The surface this nanobody covers is a patch of short helical stretches and neighbouring loops, with an exposed glutamate set between a hydrophobic helical face and a loop region bearing prolines. It belongs to a target known simply as "conserved protein", and the sequence may be just one domain of it.

Target: MKGIYVLVVEVKDYIEESIGSLGKLSFEGGLYLYIGSAQSNLELRVKRHLSKNKKLHWHIDYLLKNEKVRIKKVLFNKLDKSWECKIASLIEGKPMPKFGSSDCGCISHLFKVDEGQIKFLNNLGFKDFEMGE

Starting nanobody: QVQLVESGGGVVQPGRSLRLSCAASGFTVSDYKTGWYRQAPGKQRELVASIYSEVDVPNYADSVKGRFTISRDNSKNTMYLQMNSLKPEDTAVYYCAKREKGEIYWKYYWGQGTQVTVSS

Computed backbone of the complex, before any changes:
């Protein structure tokens, strides 16, 4: 299954975390959206993000390993890869600069947001992604 | 030169309506992400509503959804915000804005703002 996915990530409280090549970053407690794409197997990609036993490769891996950080849910839309940066550009929130965007021209793929942005994504056609469905 | 001029603010009673206008010059409104933001005393500027020509779905703050409507008249290069069922918590300075990509962060061009006061 191919498409654009969004990780709805909760940071329970203020944290500082080393994010690979970006160095040490600070995260306020709250809700974040991470925009990514899967080109071959969305289910495997999402399973990897949910796993606690993985090698740290992407910026998001470093954030997700923190005990105060969890994925609340995953949203999905069958859009081609060109939409990844377009969706990122539509989010209204505080960007974490250059997070997950080393290979593209986007400001960021991680944003601190409020709940209204989840509803906005639903209105764009994003649906809850259910593992094993 | 980019210019954004808001108008239509005022003092109204709760439950009433106002329509804000934003006349834009120096750019074509339909080519950029544009919208309305507001700032209440002692608070940070927050999204009210935004729109982007490539997507037919406006982006609304949760607090105004169902009550406010953003629209554009491209022939006049003007944005509008229809505000219905106004509440005291809607009291703020309302700004229209153009957003584009900066080097590290988004770059915003702001109007001077128009005051909306909702009180009995």
């Amino acid at each position: 299954m191919k498409g654009i996915y969004v990780l709805v990530v909760e940071v329970k409280d203020y944290i500082e975390e080393s994010i690979g090549s970006l160095g040490k970053l600070s995260f306020e407690g709250g809700l974040y959206l991470y925009i990514g794409s899967a080109q071959s197997n969305l289910e495997l990609r999402v399973k990897r993000h949910l796993s606690k036993n993985k090698k740290l490769h992407w910026h998001i891996d470093y954030l997700l390993k923190n005990e105060k950080v969890r994925i609340k849910k995953v949203l999905f839309n069958k859009l081609d890869k060109s939409w990844e940066c377009k969706i990122a550009s539509l989010i209204e929130g505080k960007p974490m600069p250059k997070f997950g965007s080393s290979d593209c021209g986007c400001i960021s793929h991680l944003f601190k947001v409020d709940e209204g942005q989840i509803k906005f994504l639903n209105n764009l056609g994003f649906k809850d992604f259910e593992m094993g469905e | 030169q980019v210019q954004l001029v808001e108008s239509g603010g005022g003092v109204v009673q709760p439950g009433r309506s106002l329509r804000l206008s934003c006349a834009a010059s120096g750019f074509t409104v339909s080519d950029y992400k544009t919208g309305w933001y507001r700032q209440a005393p002692g608070k940070q500027r927050e999204l009210v509503a935004s729109i982007y020509s490539e997507v037919d779905v406006p982006n609304y703050a949760d607090s105004v959804k169902g009550r406010f409507t953003i629209s554009r008249d491209n022939s006049k290069n003007t944005m509008y915000l229809q505000m219905n069922s106004l509440k005291p918590e809607d009291t703020a300075v309302y700004y229209c804005a153009k957003r584009e990509k900066g080097e590290i962060y988004w770059k915003y061009y702001w109007g001077q703002g128009t005051q909306v006061t909702v009180s009995s």

Every structure and outcome here is predicted by computer, and none has been measured. Residues are numbered sequentially along each chain, not by an antibody scheme. Mutations are always in the binder, and each variant is built on and compared with the baseline, the best design up to that point.

The first variant combines S50I and N59H in CDR2. S50 hydrogen bonds to the target's E92, while N59 bonds to the target's Q117 and L90 backbone and rests against its F120. Predicted affinity falls, and the pair is dropped. No reliable binding pose emerges, so lost hydrogen bonds are only a plausible cause, and neither mutation can be singled out.

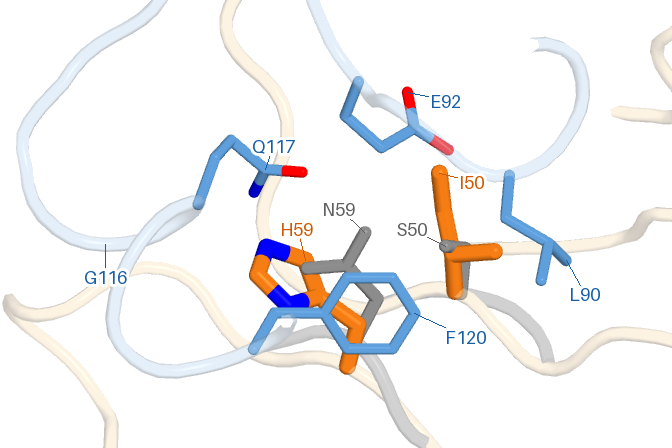
S50I and N59H are overlaid on the baseline's pose near target L90, E92, G116, Q117 and F120, with old side chains gray, new ones orange and target residues blue. These views use one predicted model apiece and draw its polar contacts as dashes; a bond that most other predictions lack is treated as absent in the text.

Y52R changes a CDR2 tyrosine that lies against the target's L90. This variant underperforms in silico and is set aside. The arginine's contacts cannot be assigned with confidence, but a long, charged side chain is probably a poor neighbour for leucine.

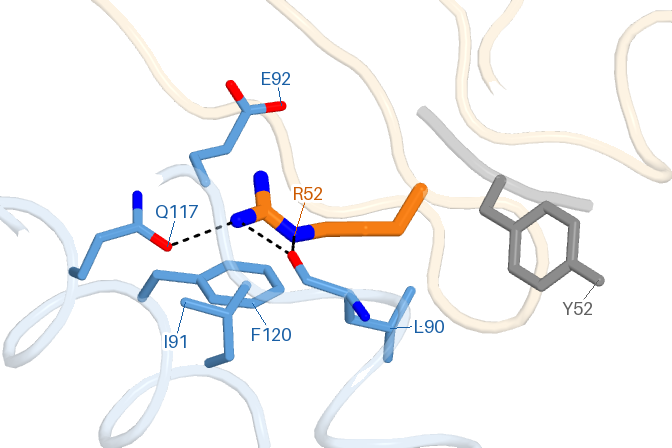
Y52R is shown with target L90, I91, E92, Q117 and F120.

In CDR3, W106Y replaces a tryptophan that touches the target's S89 and I107. Predicted affinity rises, making this the new baseline. The tyrosine keeps the I107 contact and gives up S89, and the binder's K101 now also presses on target G105. A smaller ring may let CDR3 settle more comfortably against this target loop.

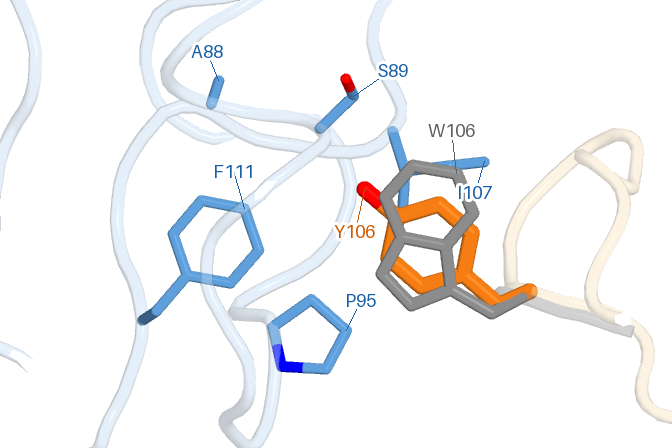
W106Y is shown with target A88, S89, P95, I107 and F111.

I104M alters a CDR3 residue resting on the target's P97. The predicted effect is neutral, so isoleucine stays. Methionine reaches both P97 and the target's K98, but binder K101 loses its packing against target G105, and the gain and loss may cancel.

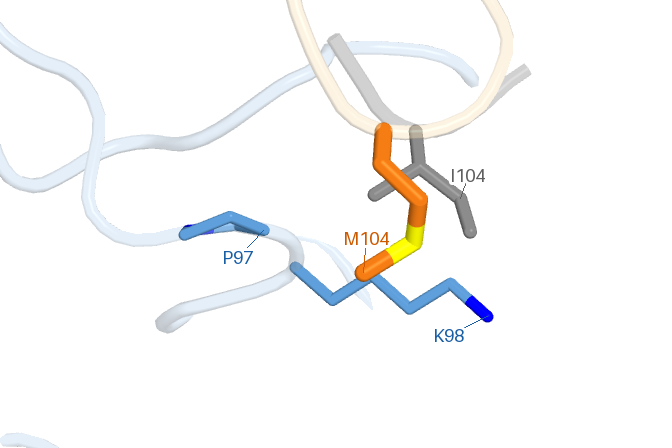
I104M appears beside target P97 and K98.

K101L and G102I come together in CDR3. K101 hydrogen bonds to the backbone of target G105 and lies against that residue and I107, which the binder's G102 only grazes. Predicted affinity falls sharply, and neither is kept. The complex is too uncertain to read contacts from. Leucine cannot make the lysine's side-chain hydrogen bond, and isoleucine restricts a backbone that glycine left flexible, so either could be responsible.

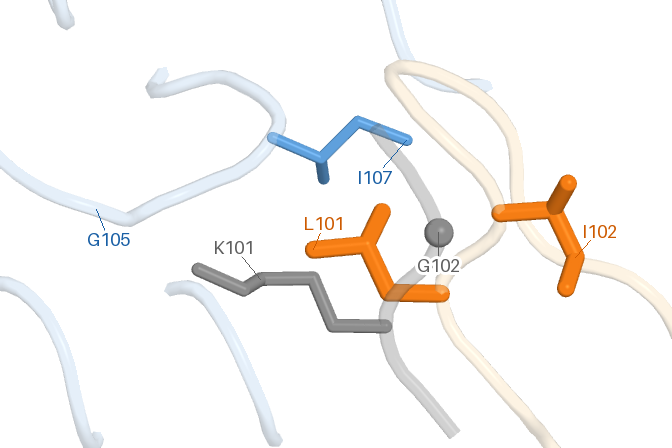
K101L and G102I appear with target G105 and I107.

G102R changes only the glycine, with its marginal contact to target I107. It is predicted to weaken binding, and glycine stays. Arginine engages I107 no better. Although binder D62 gains a contact with target G116, K101 stops packing against target G105, and the binder's I104 and Y105 both leave target P97. This suggests that glycine helps CDR3 take a shape that positions its neighbours.

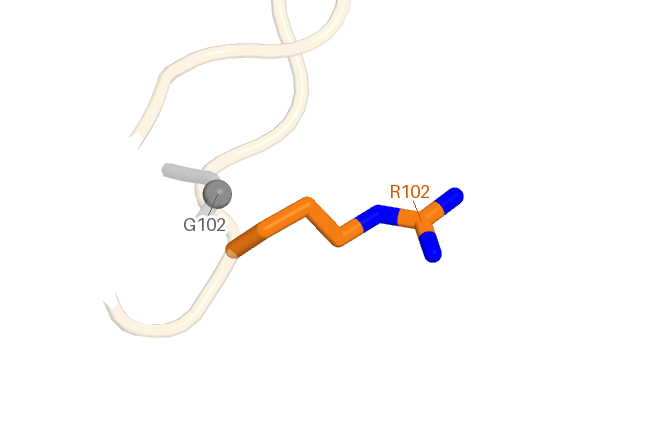
G102R is shown with no target residue near enough to draw.

The next variant pairs V57I with G102L. V57, in CDR2, sits against the target's helical N123 and L124, and G102 again just brushes target I107. The predicted effect is strongly negative, leaving the baseline unchanged. There is no dependable pose to inspect. The result fits a preference for glycine at 102, though extra bulk at 57 could also contribute.

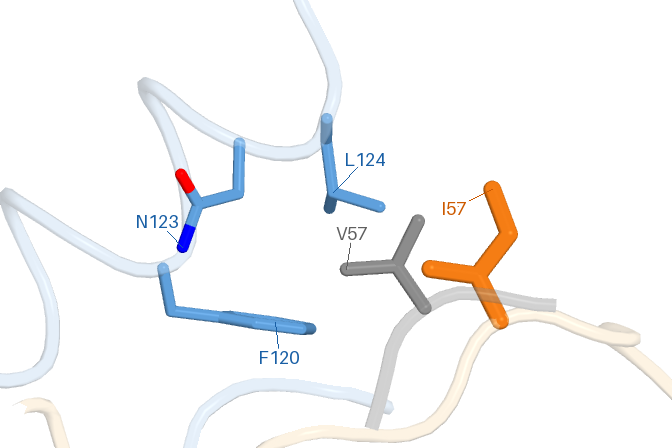
V57I is shown with target F120, N123 and L124.

S50T and Y106F alter the serine that bonds to target E92 and the tyrosine that leans on target I107. Together they underperform badly in silico and are discarded. The binder cannot be placed with confidence. Threonine's added methyl might crowd the site around E92, or the tyrosine hydroxyl might matter, but this pair cannot separate the two ideas.

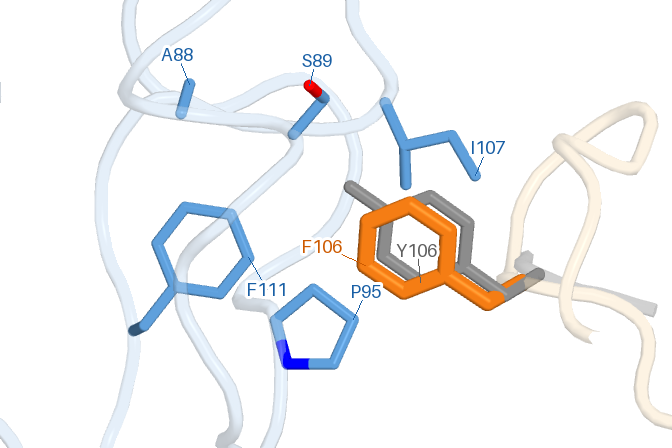
Y106F is shown with target A88, S89, P95, I107 and F111.

Y52S and Y105W replace a CDR2 tyrosine touching target L90 and a CDR3 tyrosine touching target P97. The combination is predicted to strengthen binding, and both enter the baseline. S52 hardly reaches L90, W105 covers the target's P95 as well as P97, and binder V55 picks up target L124. Aromatic rings stack well on prolines, which makes the broader indole an attractive explanation, but the smaller residue at 52 may also help CDR2 settle. Neither can take the credit alone.

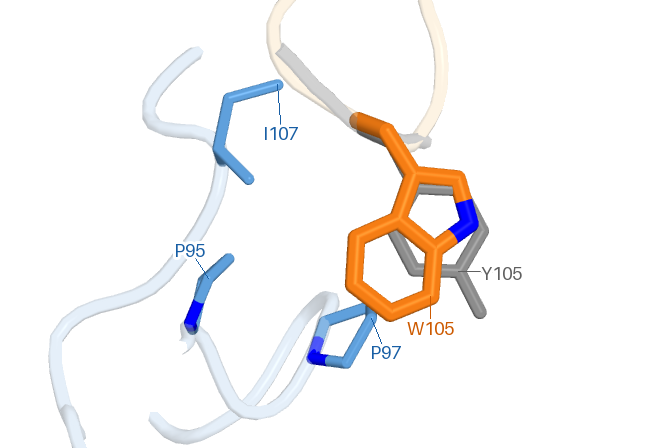
Y105W appears with target P95, P97 and I107.

Y106W puts tryptophan back in place of the tyrosine contacting target I107. Predicted affinity falls steeply, so tyrosine is retained. Tryptophan again touches target S89 and I107, while binder I104 loses target P97. As in the earlier comparison, the larger ring seems to fit less well with the rest of CDR3, even though it reaches more of the target itself.

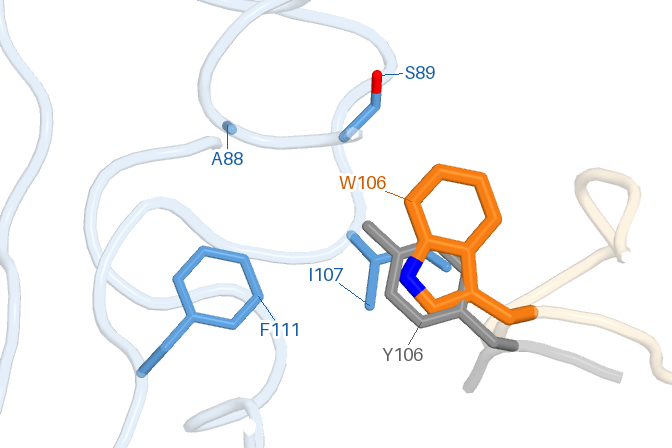
Y106W appears with target A88, S89, I107 and F111.

K101R exchanges the lysine that bonds to the target's G105 backbone and lies along its I107. The predicted effect is negative, and lysine stays. Arginine makes the same contacts, but binder I104 comes away from target P97. Perhaps accommodating the bulkier charged group shifts the loop.

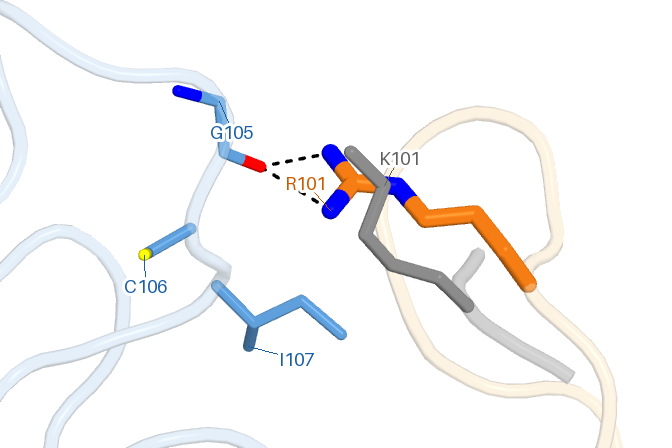
K101R is shown with target G105, C106 and I107.

N59M replaces the asparagine that links the target's L90 backbone and Q117 while touching its F120. This is predicted to weaken binding greatly and is not carried forward. Methionine contacts target E92, Q117 and F120 but forms no hydrogen bonds. Binder S50 also loses its bond to E92, and binder K33 its bond to the target's S89 backbone. New contacts from binder E54 to target L90 and from binder R99 to the target's I91 backbone apparently cannot make up for the disrupted polar network.

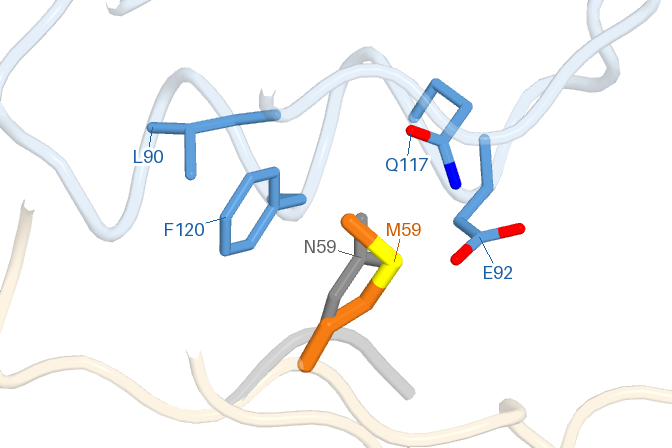
N59M is shown with target L90, E92, Q117 and F120.

K33Y and N59Y change that same asparagine along with a CDR1 lysine, which forms a salt bridge with target E92 and bonds to the backbone of target S89 and L90. The variant underperforms by a wide margin in silico and is dropped. No trustworthy pose results. Large rings may overfill this polar region, though their individual shares are unknown.

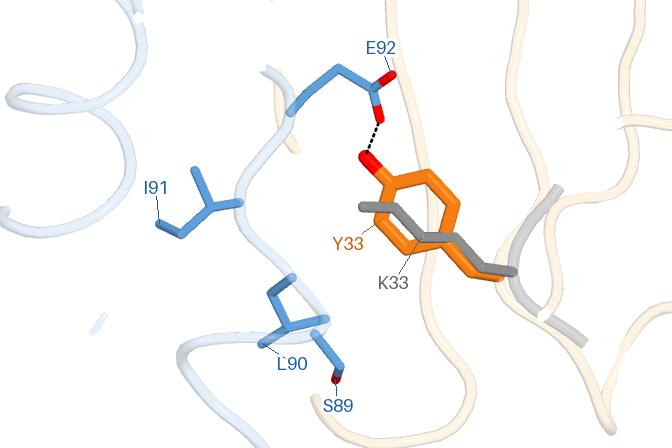
K33Y appears with target S89, L90, I91 and E92.

R99K swaps a CDR3 arginine that hydrogen bonds to the target's S89 backbone. Predicted affinity falls, so arginine remains. Lysine gives up that bond and forms a salt bridge with target E92 instead. The backbone anchor may be worth more than another partner for an already well-attended glutamate.

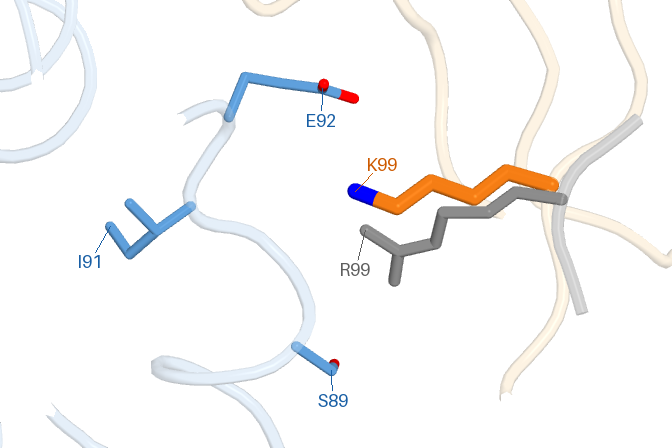
R99K appears with target S89, I91 and E92.

K33H changes only the lysine that pairs with target E92 and bonds to the target backbone at S89 and L90. It outperforms the baseline in silico and takes its place. Histidine hydrogen bonds to E92, the salt bridge and backbone bonds disappear, and the binder's framework Y37 now packs against E92 too. The contacts alone do not explain the gain, although a compact ring may fit here at a lower cost than a flexible, charged lysine.

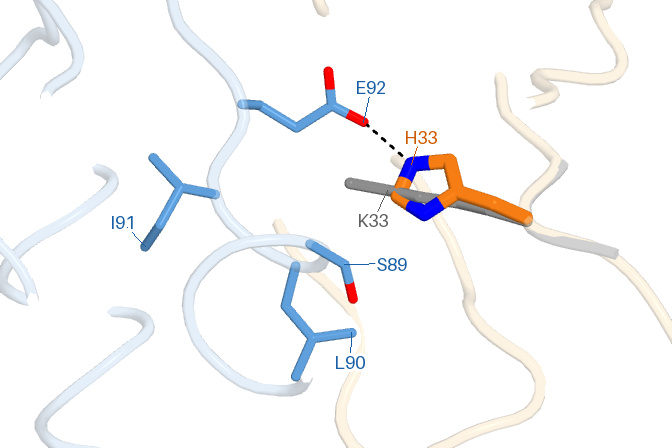
K33H is shown with target S89, L90, I91 and E92.

V29I alters a CDR1 residue with no consistent target contact. Predicted affinity is essentially unchanged, and valine is kept. Isoleucine likewise makes no lasting contact, and a new bond from binder R99 to the target's I91 backbone brings no evident benefit.

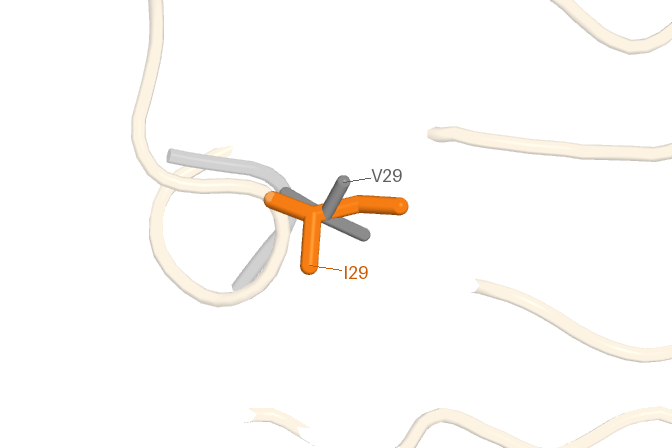
V29I is shown with no target residue close enough to include.

The best design of the series carries K33H, Y52S, Y105W and W106Y. It far outperforms the starting nanobody in silico, and its interface is predicted with moderate confidence.

Its sequence: QVQLVESGGGVVQPGRSLRLSCAASGFTVSDYHTGWYRQAPGKQRELVASISSEVDVPNYADSVKGRFTISRDNSKNTMYLQMNSLKPEDTAVYYCAKREKGEIWYKYYWGQGTQVTVSS

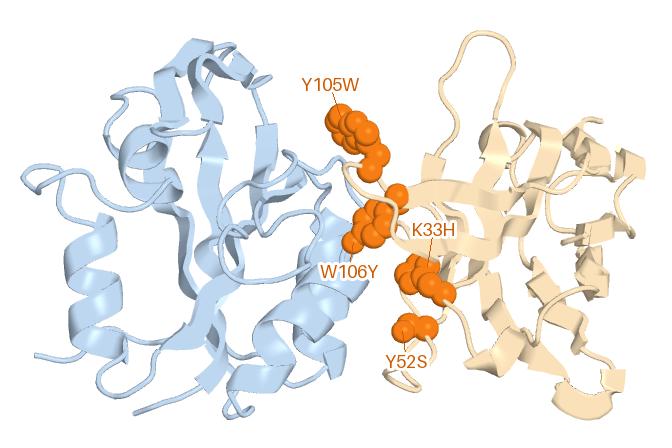
The whole final complex has the target in pale blue and the binder in pale orange, with side chains that differ from the start as orange spheres.

Around the target's E92, the predictions favor hydrogen-bonding partners: the binder's H33, Y37 and S50, with L47 packed alongside. A salt bridge to this glutamate is not automatically an advantage, since the alternative to lysine does better at both 33 and 99. They also favor polar side chains that reach the target's backbone, namely binder N59, R99 and K101, and even charge-preserving swaps at the latter two lower predicted affinity.

On the target's loops, the preferred CDR3 places an aliphatic residue at 104 against P97, tryptophan at 105 across P95 and P97, and tyrosine at 106 against I107. The support for that tryptophan comes only in combination with serine at 52. On the helical face, binder V55 and V57 cover the hydrophobic patch around target L90, F120 and L124, with binder D62 pairing with target K119, though none of these is probed alone. The things to avoid, by these predictions, are tryptophan at 106, arginine at 52, bulky replacements for the glycine at 102, and larger or greasier side chains in the polar network at 59 and possibly 50.